# Nanobody interface review: a Man1/Src1-like C-terminal domain from Mucor

## The target and its acidic, two-sided site

The target is a Man1/Src1-like C-terminal domain-containing protein from the fungus Mucor, and the stretch modelled may be only one domain of it. No assay was run: the structures, like every effect on binding described here, came from computation, not measurement.

Target sequence: MNYRYTLKINALMHDIIVELQTKRERHVKYPHVYPSAAVSATHIRSTIVNPTQLSTFEDWQCVLERLDAHPLLRKSMKEEKGDFIEYWEILI

The site has two faces. Helices supply A41, T42, F57, W60, Q61, L64, E65 and D68. Strands supply K75, S76, M77, E79, D83, F84, I85, E86 and W88. Acids are scattered across both, K75 is the one basic residue, and greasy patches lie between them.

The binder is a nanobody, numbered here straight along its chain rather than by an antibody scheme.

Starting binder sequence: QVKLEESGGGLVQAGGSLRLSCAASERPENFYRMAWFRQAPGAEREFVAVIEKNGGSTYYADSVKGRFTISRDNAKVTVYLQMNNLKREDTAVYFCAVQPRPSTGVRREYFDYWGQGTQVTVSS

Predicted structure:
Amino acid sequence: MNYRYTLKINALMHDIIVELQTKRERHVKYPHVYPSAAVSATHIRSTIVNPTQLSTFEDWQCVLERLDAHPLLRKSMKEEKGDFIEYWEILI
Amino acid sequence: QVKLEESGGGLVQAGGSLRLSCAASERPENFYRMAWFRQAPGAEREFVAVIEKNGGSTYYADSVKGRFTISRDNAKVTVYLQMNNLKREDTAVYFCAVQPRPSTGVRREYFDYWGQGTQVTVSS
């Protein structure tokens, strides 16, 4: 992975972390309006990683690996019509 | 190229137990996820259980939670499905599958490699 590609993935990760922090704050402040701090992987991909169609499937796979390795993130799964969708939240 | 071979299927009475095995051509920790799916006659292939590379986290379909346990042998290229308290609705062909790289979740479309399946039949 070259230097420019690493910068791209780091920027995407920054945006994802900001979104997860926002969801955590909303959940803490208004838990009956925002009953969960978790965000689906589908939502993250569509709204943050690929909003302008500039990212590739390989970019998404790299992001997922970074999410898995992040010490402050927790993954959960939600069953939706026989499939399981990954959900991510930040613990702080 | 990953090769998968299931074994351990058979006929069992309701309330009984079976242990399925899946032999892989590569070590399980090389794959992002290994899973069991099942397919009853006339139905779509459905998710049963999954074990992840990192931390060995496991997830189960609600219909098998508390009765089935997925595990792996880190020293060998084998993944297991322990099935307890079997019910007639568990009757199906059980498939081992591998997801080599990350994806958005657990769906049959995200698994690139599949075994040929092993039949489990639960009788009265």
């Amino acid at each position: 992975m070259n230097y420019r590609y690493t910068l791209k993935i780091n920027a995407l990760m920054h945006d994802i972390i900001v979104e997860l922090q926002t969801k955590r704050e909303r959940h803490v402040k208004y838990p009956h309006v925002y009953p969960s701090a978790a965000v689906s992987a589908t939502h993250i991909r569509s709204t943050i990683v690929n909003p302008t169609q500039l990212s590739t499937f390989e970019d998404w796979q790299c992001v997922l690996e970074r999410l898995d390795a992040h010490p402050l993130l927790r993954k959960s799964m939600k069953e939706e019509k026989g499939d399981f969708i990954e959900y991510w939240e930040i613990l702080i | 190229q990953v090769k998968l071979e299931e074994s351990g299927g058979g006929l069992v009475q309701a309330g009984g137990s079976l242990r399925l095995s899946c032999a892989a051509s590569e070590r399980p920790e090389n794959f992002y996820r290994m899973a069991w799916f099942r397919q009853a006659p006339g139905a779509e292939r459905e998710f049963v259980a999954v074990i992840e590379k990192n931390g060995g986290s496991t997830y189960y379909a609600d219909s098998v939670k508390g009765r089935f346990t997925i595990s792996r042998d880190n020293a060998k290229v084998t993944v297991y499905l322990q099935m307890n308290n079997l019910k007639r609705e568990d009757t199906a062909v059980y498939f081992c599958a591998v997801q080599p790289r990350p994806s958005t979740g657990v769906r049959r479309e995200y698994f690139d490699y599949w075994g040929q399946g092993t039949q489990v039949t639960v009788s009265s």

In the starting model, binder Y32 and R33 (CDR1) and E52 (CDR2) gathered around target K75, D68 and E86. Binder Y59 (CDR2) lay against M77. In CDR3, R101 and P102 met the helix around Q61, while T104 and V106 paired backbone to backbone with strand residues E86 and F84. R107 held D83.

## The CDR2 acid and the arm of CDR3

The first step was the substitution E52Q in CDR2. What happens to binding with E52Q is that it goes down, by a large margin in the prediction. E52 had formed a salt bridge with target K75, although it also sat near the like-charged E86. The model found no settled placement for the glutamine variant, so its contacts cannot be read. A likely reason is that the neutral side chain could no longer pair with K75's charge. E52 stayed.

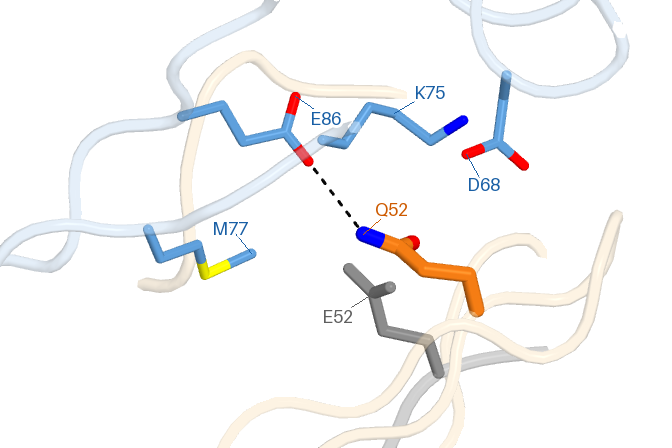
Close-up of E52Q near target D68, K75, M77 and E86, with the old side chain gray, the new one orange and the target's residues blue. Only one of the repeated predictions is pictured each time, with dashes for its possible hydrogen bonds; a bond that most other predictions lack is treated as absent in the text.

The next step paired E52D with V106E in CDR3. Scored E52D with V106E. Predicted verdict: a large loss. E52 had its salt bridge with K75, and V106 rested on target F84 while its backbone paired with that residue. Again the model settled on no reliable pose. Glutamate at 106 would probably have put a charge where a greasy side chain had met an aromatic one, but the two substitutions came together and their costs cannot be separated. Neither was kept.

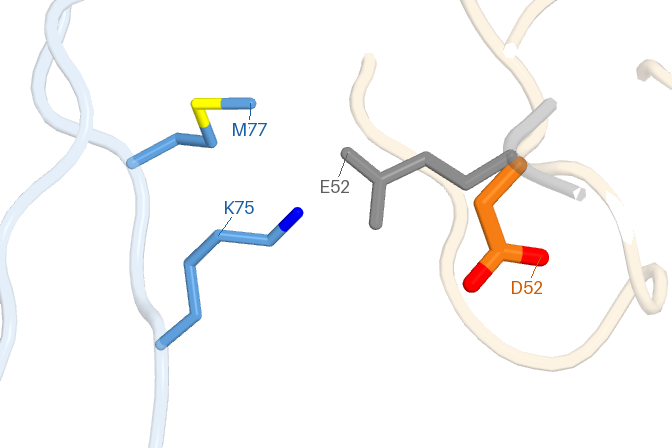
Close-up of E52D, laid onto the earlier design's pose, with target K75 and M77.

The following step combined R101L and V106I, both in CDR3. In terms of binding the target, R101L with V106I presumably made the binder inferior to the running best. R101 had paired with target E58 and hydrogen-bonded to Q61; leucine held no steady contact. I106 kept the backbone pairing with F84 and touched M77 as well. Y32 lost contacts with D68 and K75, and P102 its hydrogen bond to Q61. Leucine's lack of charge may have mattered, though the pairing leaves this open. The starting design remained the running best.

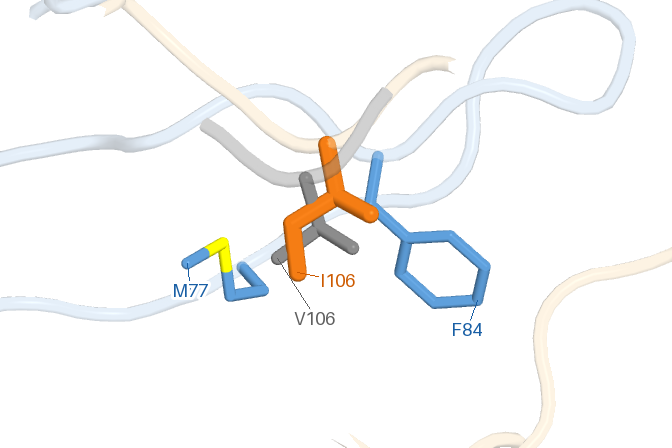
Close-up of V106I with target M77 and F84.

R101 was then changed alone, to histidine. If R101H were made, binding of this binder to the target would probably be about the same. The arginine's contacts with E58 and Q61 gave way to histidine lying against target F57. Nearby, S103 gained a backbone hydrogen bond to W60 and T104 a hydrogen bond to T42, while Y32 lost its contacts with D68 and K75. The aromatic ring meeting F57 may have offset what the arginine gave up. Without a predicted gain, R101H was not carried forward.

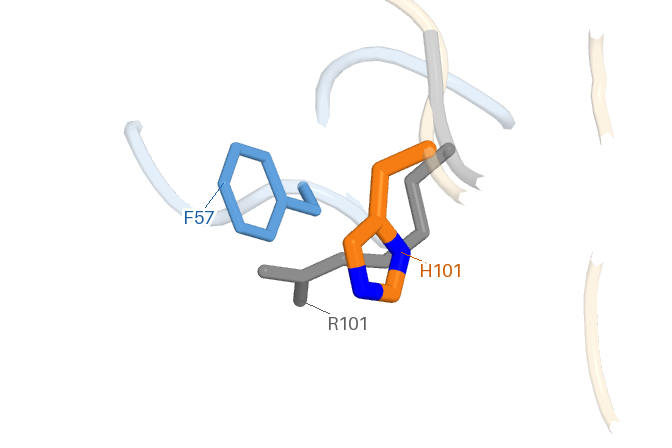
Close-up of R101H with target F57, the old binder laid onto the new pose.

## Y59, G105 and Y32 along the strand face

Y59S came next, in CDR2. Predicted effect on affinity, Y59S: strongly detrimental. The tyrosine had lain against target M77, on the strand face. With serine, the model gave no placement firm enough to interpret. Serine is small and has no ring, so the probable cost was the broad surface that had covered the methionine. The tyrosine stayed.

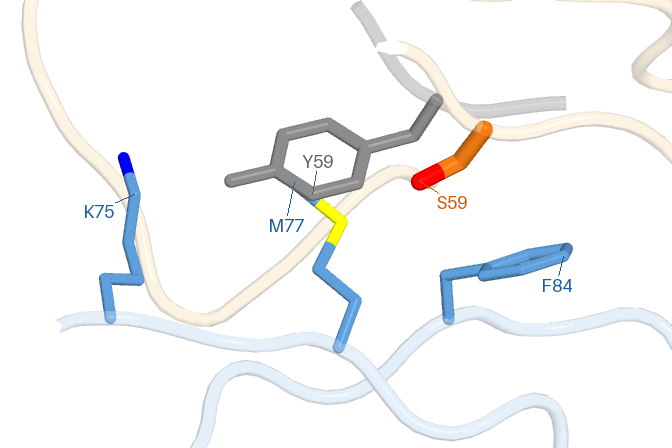
Close-up of Y59S with target K75, M77 and F84.

The next step was G105V, in CDR3. What happens to binding with G105V is that it goes down, again steeply in the prediction. Glycine had only grazed target F84, I85 and E86, so there was little side-chain contact to lose. The valine variant had no dependable pose, and the contacts therefore do not explain the result. One possibility is that valine, branched right beside the backbone, restricted a loop that glycine had left free. G105 was retained.

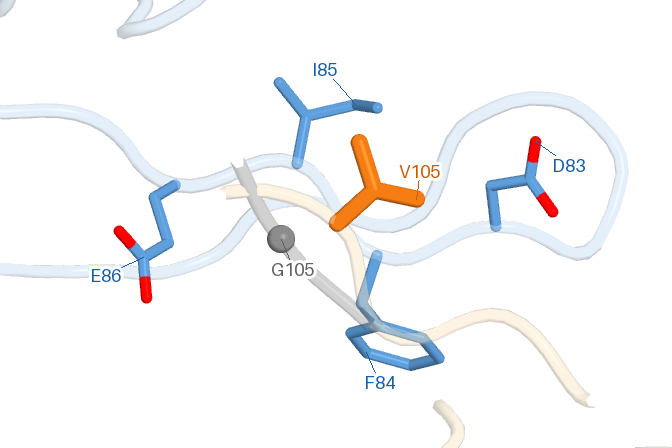
Close-up of G105V with target D83, F84, I85 and E86.

Y32E followed, in CDR1. Scored Y32E. Predicted verdict: loss. Y32 had rested on target D68 and hydrogen-bonded to both D68 and K75. Glutamate held nothing steadily. CDR3 made some new contacts, including a backbone hydrogen bond from S103 to W60, but P102 lost its backbone bond to Q61. Placing a negative charge close to D68 and E86 probably invited repulsion, despite K75 nearby. Y32 was kept.

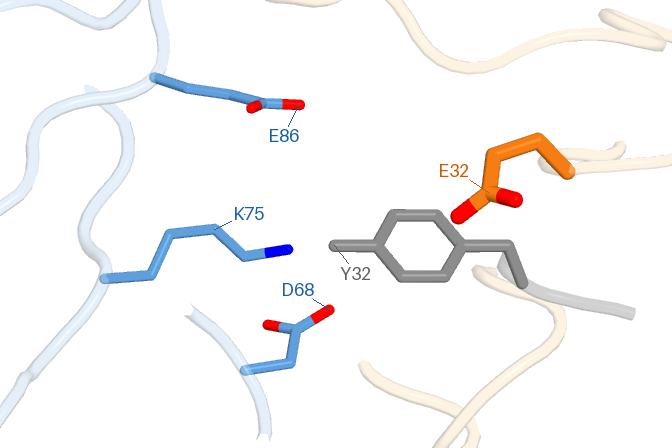
Close-up of Y32E with target D68, K75 and E86.

## K53, R33 and P100 around the charged patch

K53R was the next step, in CDR2. In terms of binding the target, K53R presumably made the binder superior to the running best. The lysine had made no steady contact, whereas the arginine formed salt bridges with target E65 and D68. Its neighbor N54 gained a side-chain hydrogen bond to the backbone of D68, and Y32 shifted its hydrogen bonding from D68 towards E86. Both side chains are positive, so arginine's broader charged group probably suited the pair of acids better. K53R was carried forward.

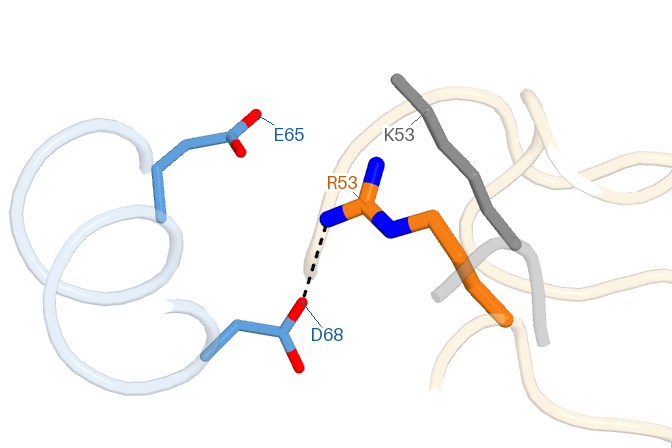
Close-up of K53R with target E65 and D68.

On that design, R33K was tried in CDR1. If R33K were made, binding of this binder to the target would probably be badly compromised. R33 had a salt bridge with target E86 and lay against it, while tolerating the like charge of K75 close by. No trustworthy pose emerged for lysine. The charge was conserved, so charge alone does not account for the drop; lysine's narrower charged group may have been a poorer match for E86. R33 stayed in the running best.

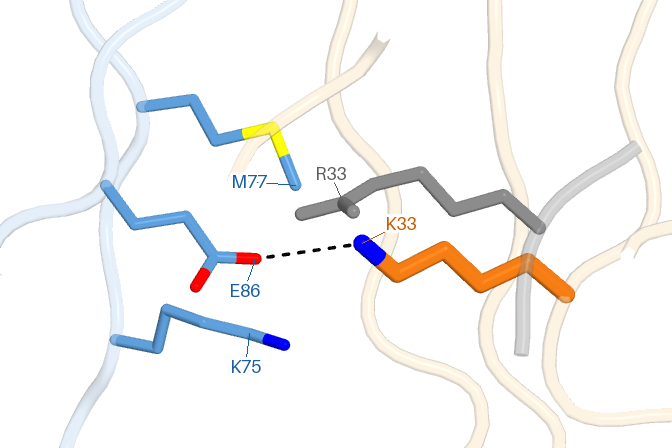
Close-up of R33K with target K75, M77 and E86.

The next step was P100R, in CDR3. Predicted effect on affinity, P100R: beneficial. Neither the proline nor the arginine made a steady contact with the target. The only change recorded at the interface was that E52 now lay against K75, in addition to their salt bridge. That is a thin basis for the gain, and the contacts do not really explain it. P100R joined K53R in the running best.

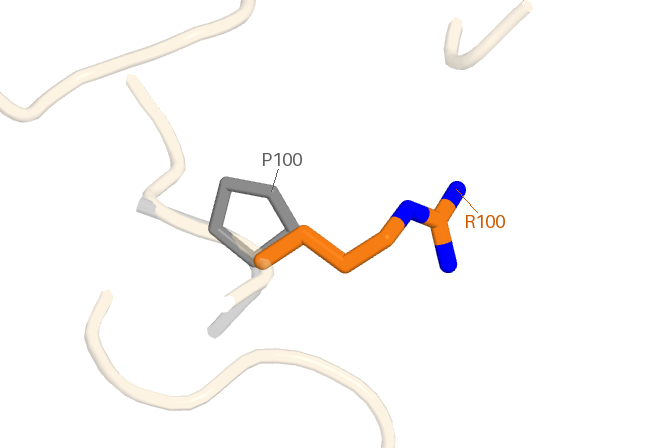
Close-up of P100R, with no target residue close enough to be drawn.

## N54, P102 and S103 facing the helices

N54H in CDR2 and P102Y in CDR3 were tried together. What happens to binding with N54H and P102Y is that it goes down, with a large predicted loss. N54 had hydrogen-bonded to target D68, at both its side chain and its backbone. P102 had rested on L64 and E65, with its own backbone bonded to Q61. The pair left the model without a clear pose. Tyrosine is much larger than proline and may have crowded the helix, but this step cannot say which substitution did the harm. Both were dropped.

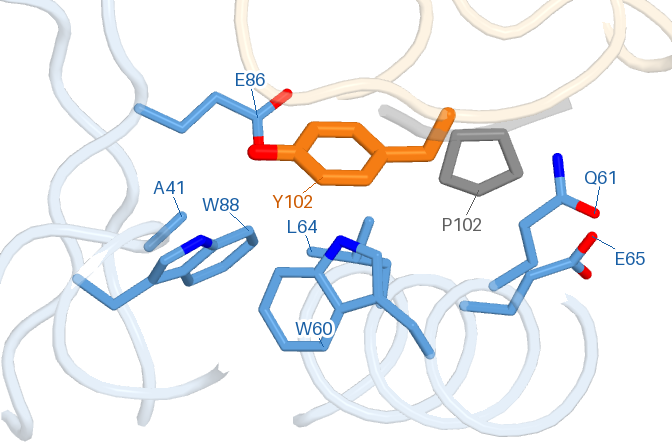
Close-up of P102Y, laid onto the earlier design's pose, with target A41, W60, Q61, L64, E65, E86 and W88.

S103N was next, one position along CDR3. Scored S103N. Predicted verdict: neutral. Serine had only brushed target L64 and E86; asparagine reached F57, and P102 came to rest on Q61 too. The longer side chain thus found more surface, yet the prediction did not move. A polar amide against an aromatic ring may simply have added little. S103 remained.

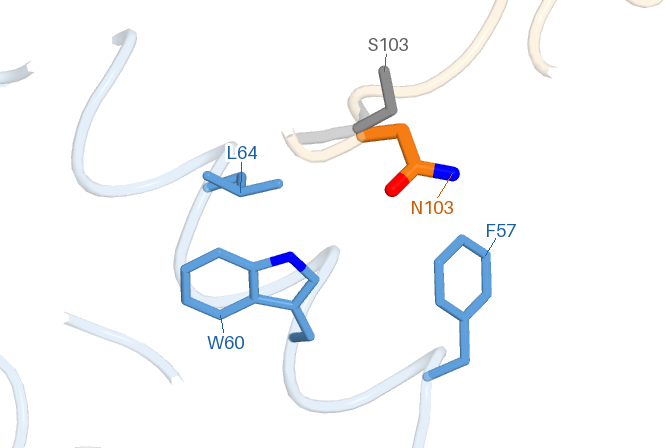
Close-up of S103N with target F57, W60 and L64.

The same position was then changed to lysine, together with G105L. In terms of binding the target, S103K with G105L presumably made the binder inferior to the running best. K103 lay against F57 and L105 against I85, while T104 gained contact with W60 and L64 but lost its hydrogen bond to W60. More surface was touched, but the prediction still fell. That lost polar contact may be part of the answer, though the pair cannot be pulled apart. Neither was adopted.

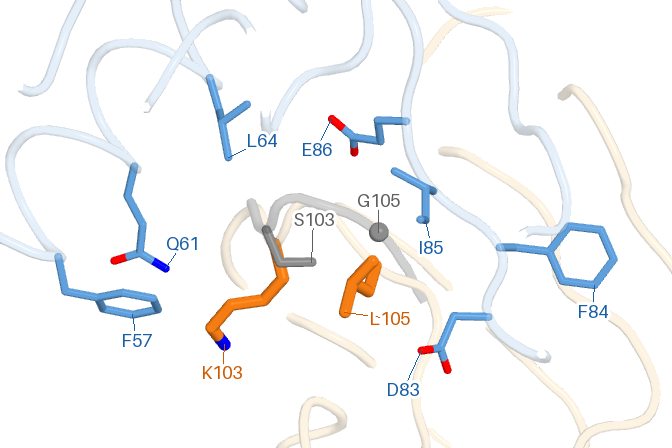
Close-up of S103K and G105L with target F57, Q61, L64, D83, F84, I85 and E86.

P102I then tested that position alone. If P102I were made, binding of this binder to the target would probably be compromised. Isoleucine kept the backbone hydrogen bond to Q61 and the contacts with L64 and E65, and added contact with Q61. The losses were elsewhere: Y32 gave up its contact with D68 and its contacts with E86, and E52 came near the like-charged D68. The bulkier side chain may have shifted the binder slightly, at Y32's expense. P102 was retained.

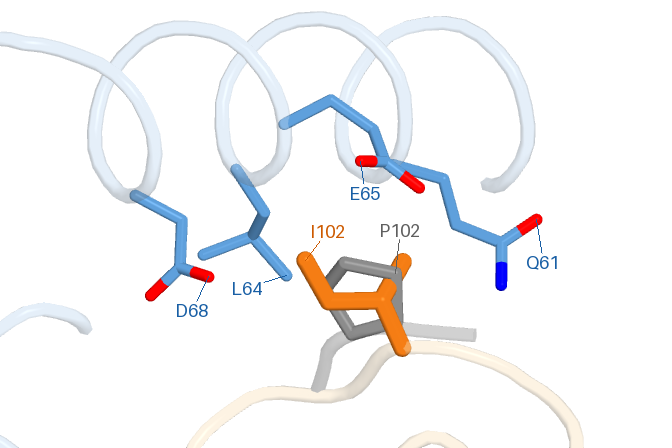
Close-up of P102I with target Q61, L64, E65 and D68.

## The strand edge: R107 and G105

R107P came next, in CDR3. Predicted effect on affinity, R107P: strongly detrimental. R107 had lain against target D83 and formed a salt bridge with it. Proline made no steady contact there. T104 found W60 and L64 but lost its hydrogen bond to W60, and Y32 no longer rested on E86. The plainest inference is that an uncharged residue left D83 without its partner. R107 stayed.

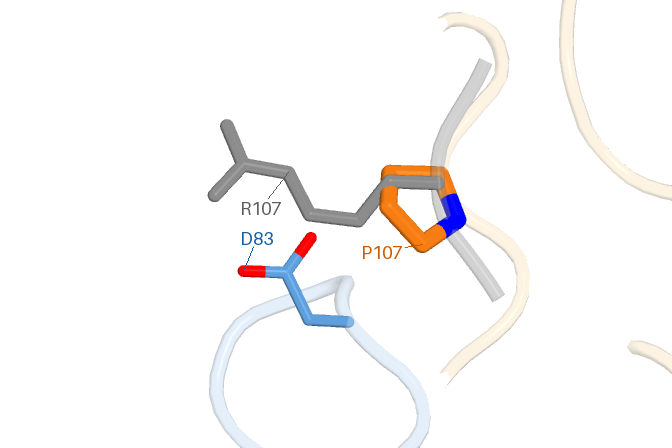
Close-up of R107P with target D83.

The next step joined N54H in CDR2 with G105Y in CDR3. What happens to binding with N54H and G105Y is that it goes up, according to the prediction. H54 kept a hydrogen bond to target D68 and stayed against it. Y105 covered T42, D83 and I85, where glycine had only grazed the strand. R101 lost its hydrogen bond to Q61. Tyrosine's ring probably supplied useful surface, but the step does not divide the credit between the two. Both were carried forward, alongside K53R and P100R.

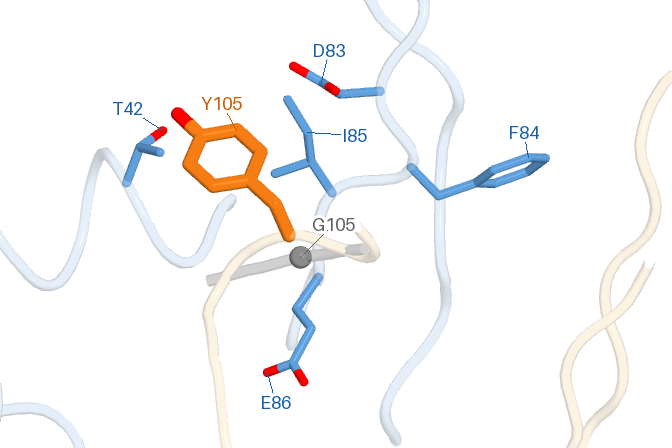
Close-up of G105Y with target T42, D83, F84, I85 and E86.

## Back across the center: Y32, T104, P102 and R101

Y32I in CDR1 was paired with T104I in CDR3. Scored Y32I with T104I. Predicted verdict: loss. Y32 had touched target D68 and E86 and hydrogen-bonded to K75 and E86; I32 kept only D68. I104 held its backbone pairing with E86 and spread over A41, T42, W60, L64 and W88, but lost the hydrogen bond to W60. E52 also lost K75, and R53 lost E65. Greasy side chains cannot replace such polar contacts, which may explain the fall, though not which substitution weighed more. Both were set aside.

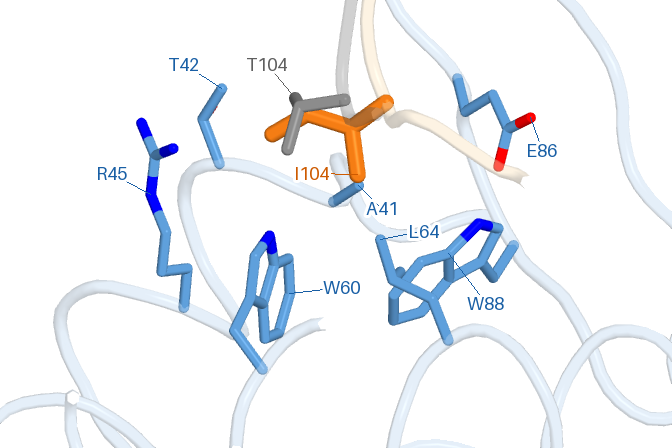
Close-up of T104I with target A41, T42, R45, W60, L64, E86 and W88.

P102R was then combined with V106I, both in CDR3. In terms of binding the target, P102R with V106I presumably made the binder inferior to the running best. R102 kept its backbone bond to Q61 and gained salt bridges with D68 and E86, but sat near the like-charged K75. I106 matched the contacts of V106. Y32 again lost D68 and E86. The arginine may have competed with Y32 for those same acids, cancelling its own gains. The running best was unchanged.

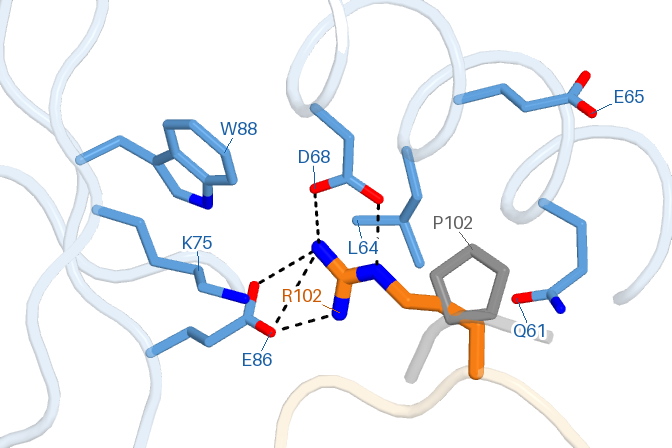
Close-up of P102R with target Q61, L64, E65, D68, K75, E86 and W88.

R101Y followed, in CDR3. If R101Y were made, binding of this binder to the target would probably be compromised. By now R101 rested on target Q61 without a hydrogen bond. Tyrosine hardly reached that residue, and no replacement contact appeared. The uncharged ring was probably a poor substitute for a long, flexible arginine here. R101 was kept.

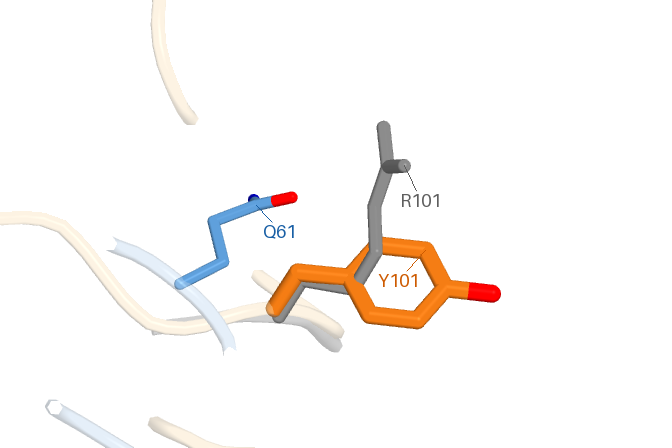
Close-up of R101Y with target Q61.

## The resulting design and what this target wants

The overall best design carried K53R, P100R, N54H and G105Y, and was predicted to bind far better than the start.

Final binder sequence: QVKLEESGGGLVQAGGSLRLSCAASERPENFYRMAWFRQAPGAEREFVAVIERHGGSTYYADSVKGRFTISRDNAKVTVYLQMNNLKREDTAVYFCAVQRRPSTYVRREYFDYWGQGTQVTVSS

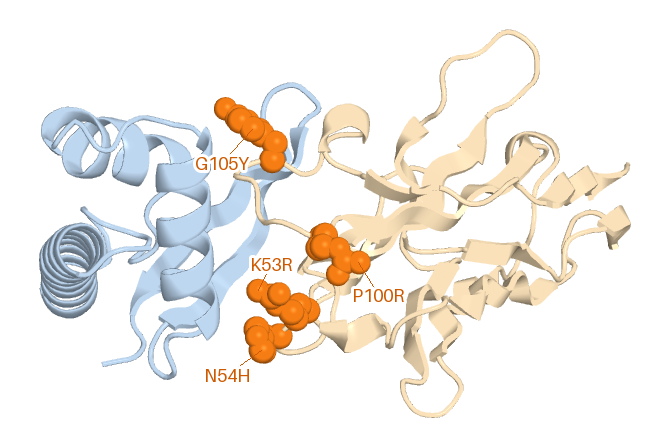
The whole final complex, target pale blue and binder pale orange, with the side chains that differ from the start shown as orange spheres.

The predictions favor matching this site's charges one by one. Against the target's acids, they favor arginine at 53 for E65 and D68, at 33 for E86, and at 107 for D83. Lysine was not an equal stand-in at 53 or 33. Against K75, they favor glutamate at 52; neutral glutamine was predicted to cost a great deal, and aspartate was tried only alongside another change.

Y32 links these charges, touching D68 and E86 and hydrogen-bonding to K75 and E86. An acid there was disfavored, and isoleucine fared poorly in a pair. Y59 should keep its ring over M77 and F84.

In CDR3, the predictions favor a compact proline at 102: isoleucine alone lost ground, as did pairs containing tyrosine or arginine, even where contacts increased. Position 105 accepted tyrosine alongside N54H, but valine was strongly disfavored and leucine did poorly with S103K, so size alone is no guide. T104 and V106 matter for their backbone pairing with the strand; their best side chains remain unresolved. At 101, arginine or histidine looked acceptable and tyrosine did not. Position 103 tolerated asparagine without benefit.

Two points remain open: why P100R helped, and how N54H and G105Y share their gain. Above all, the predictions warn against counting contacts. Extra greasy surface, or even a new salt bridge, did not make up for disturbing Y32 and its polar neighbors.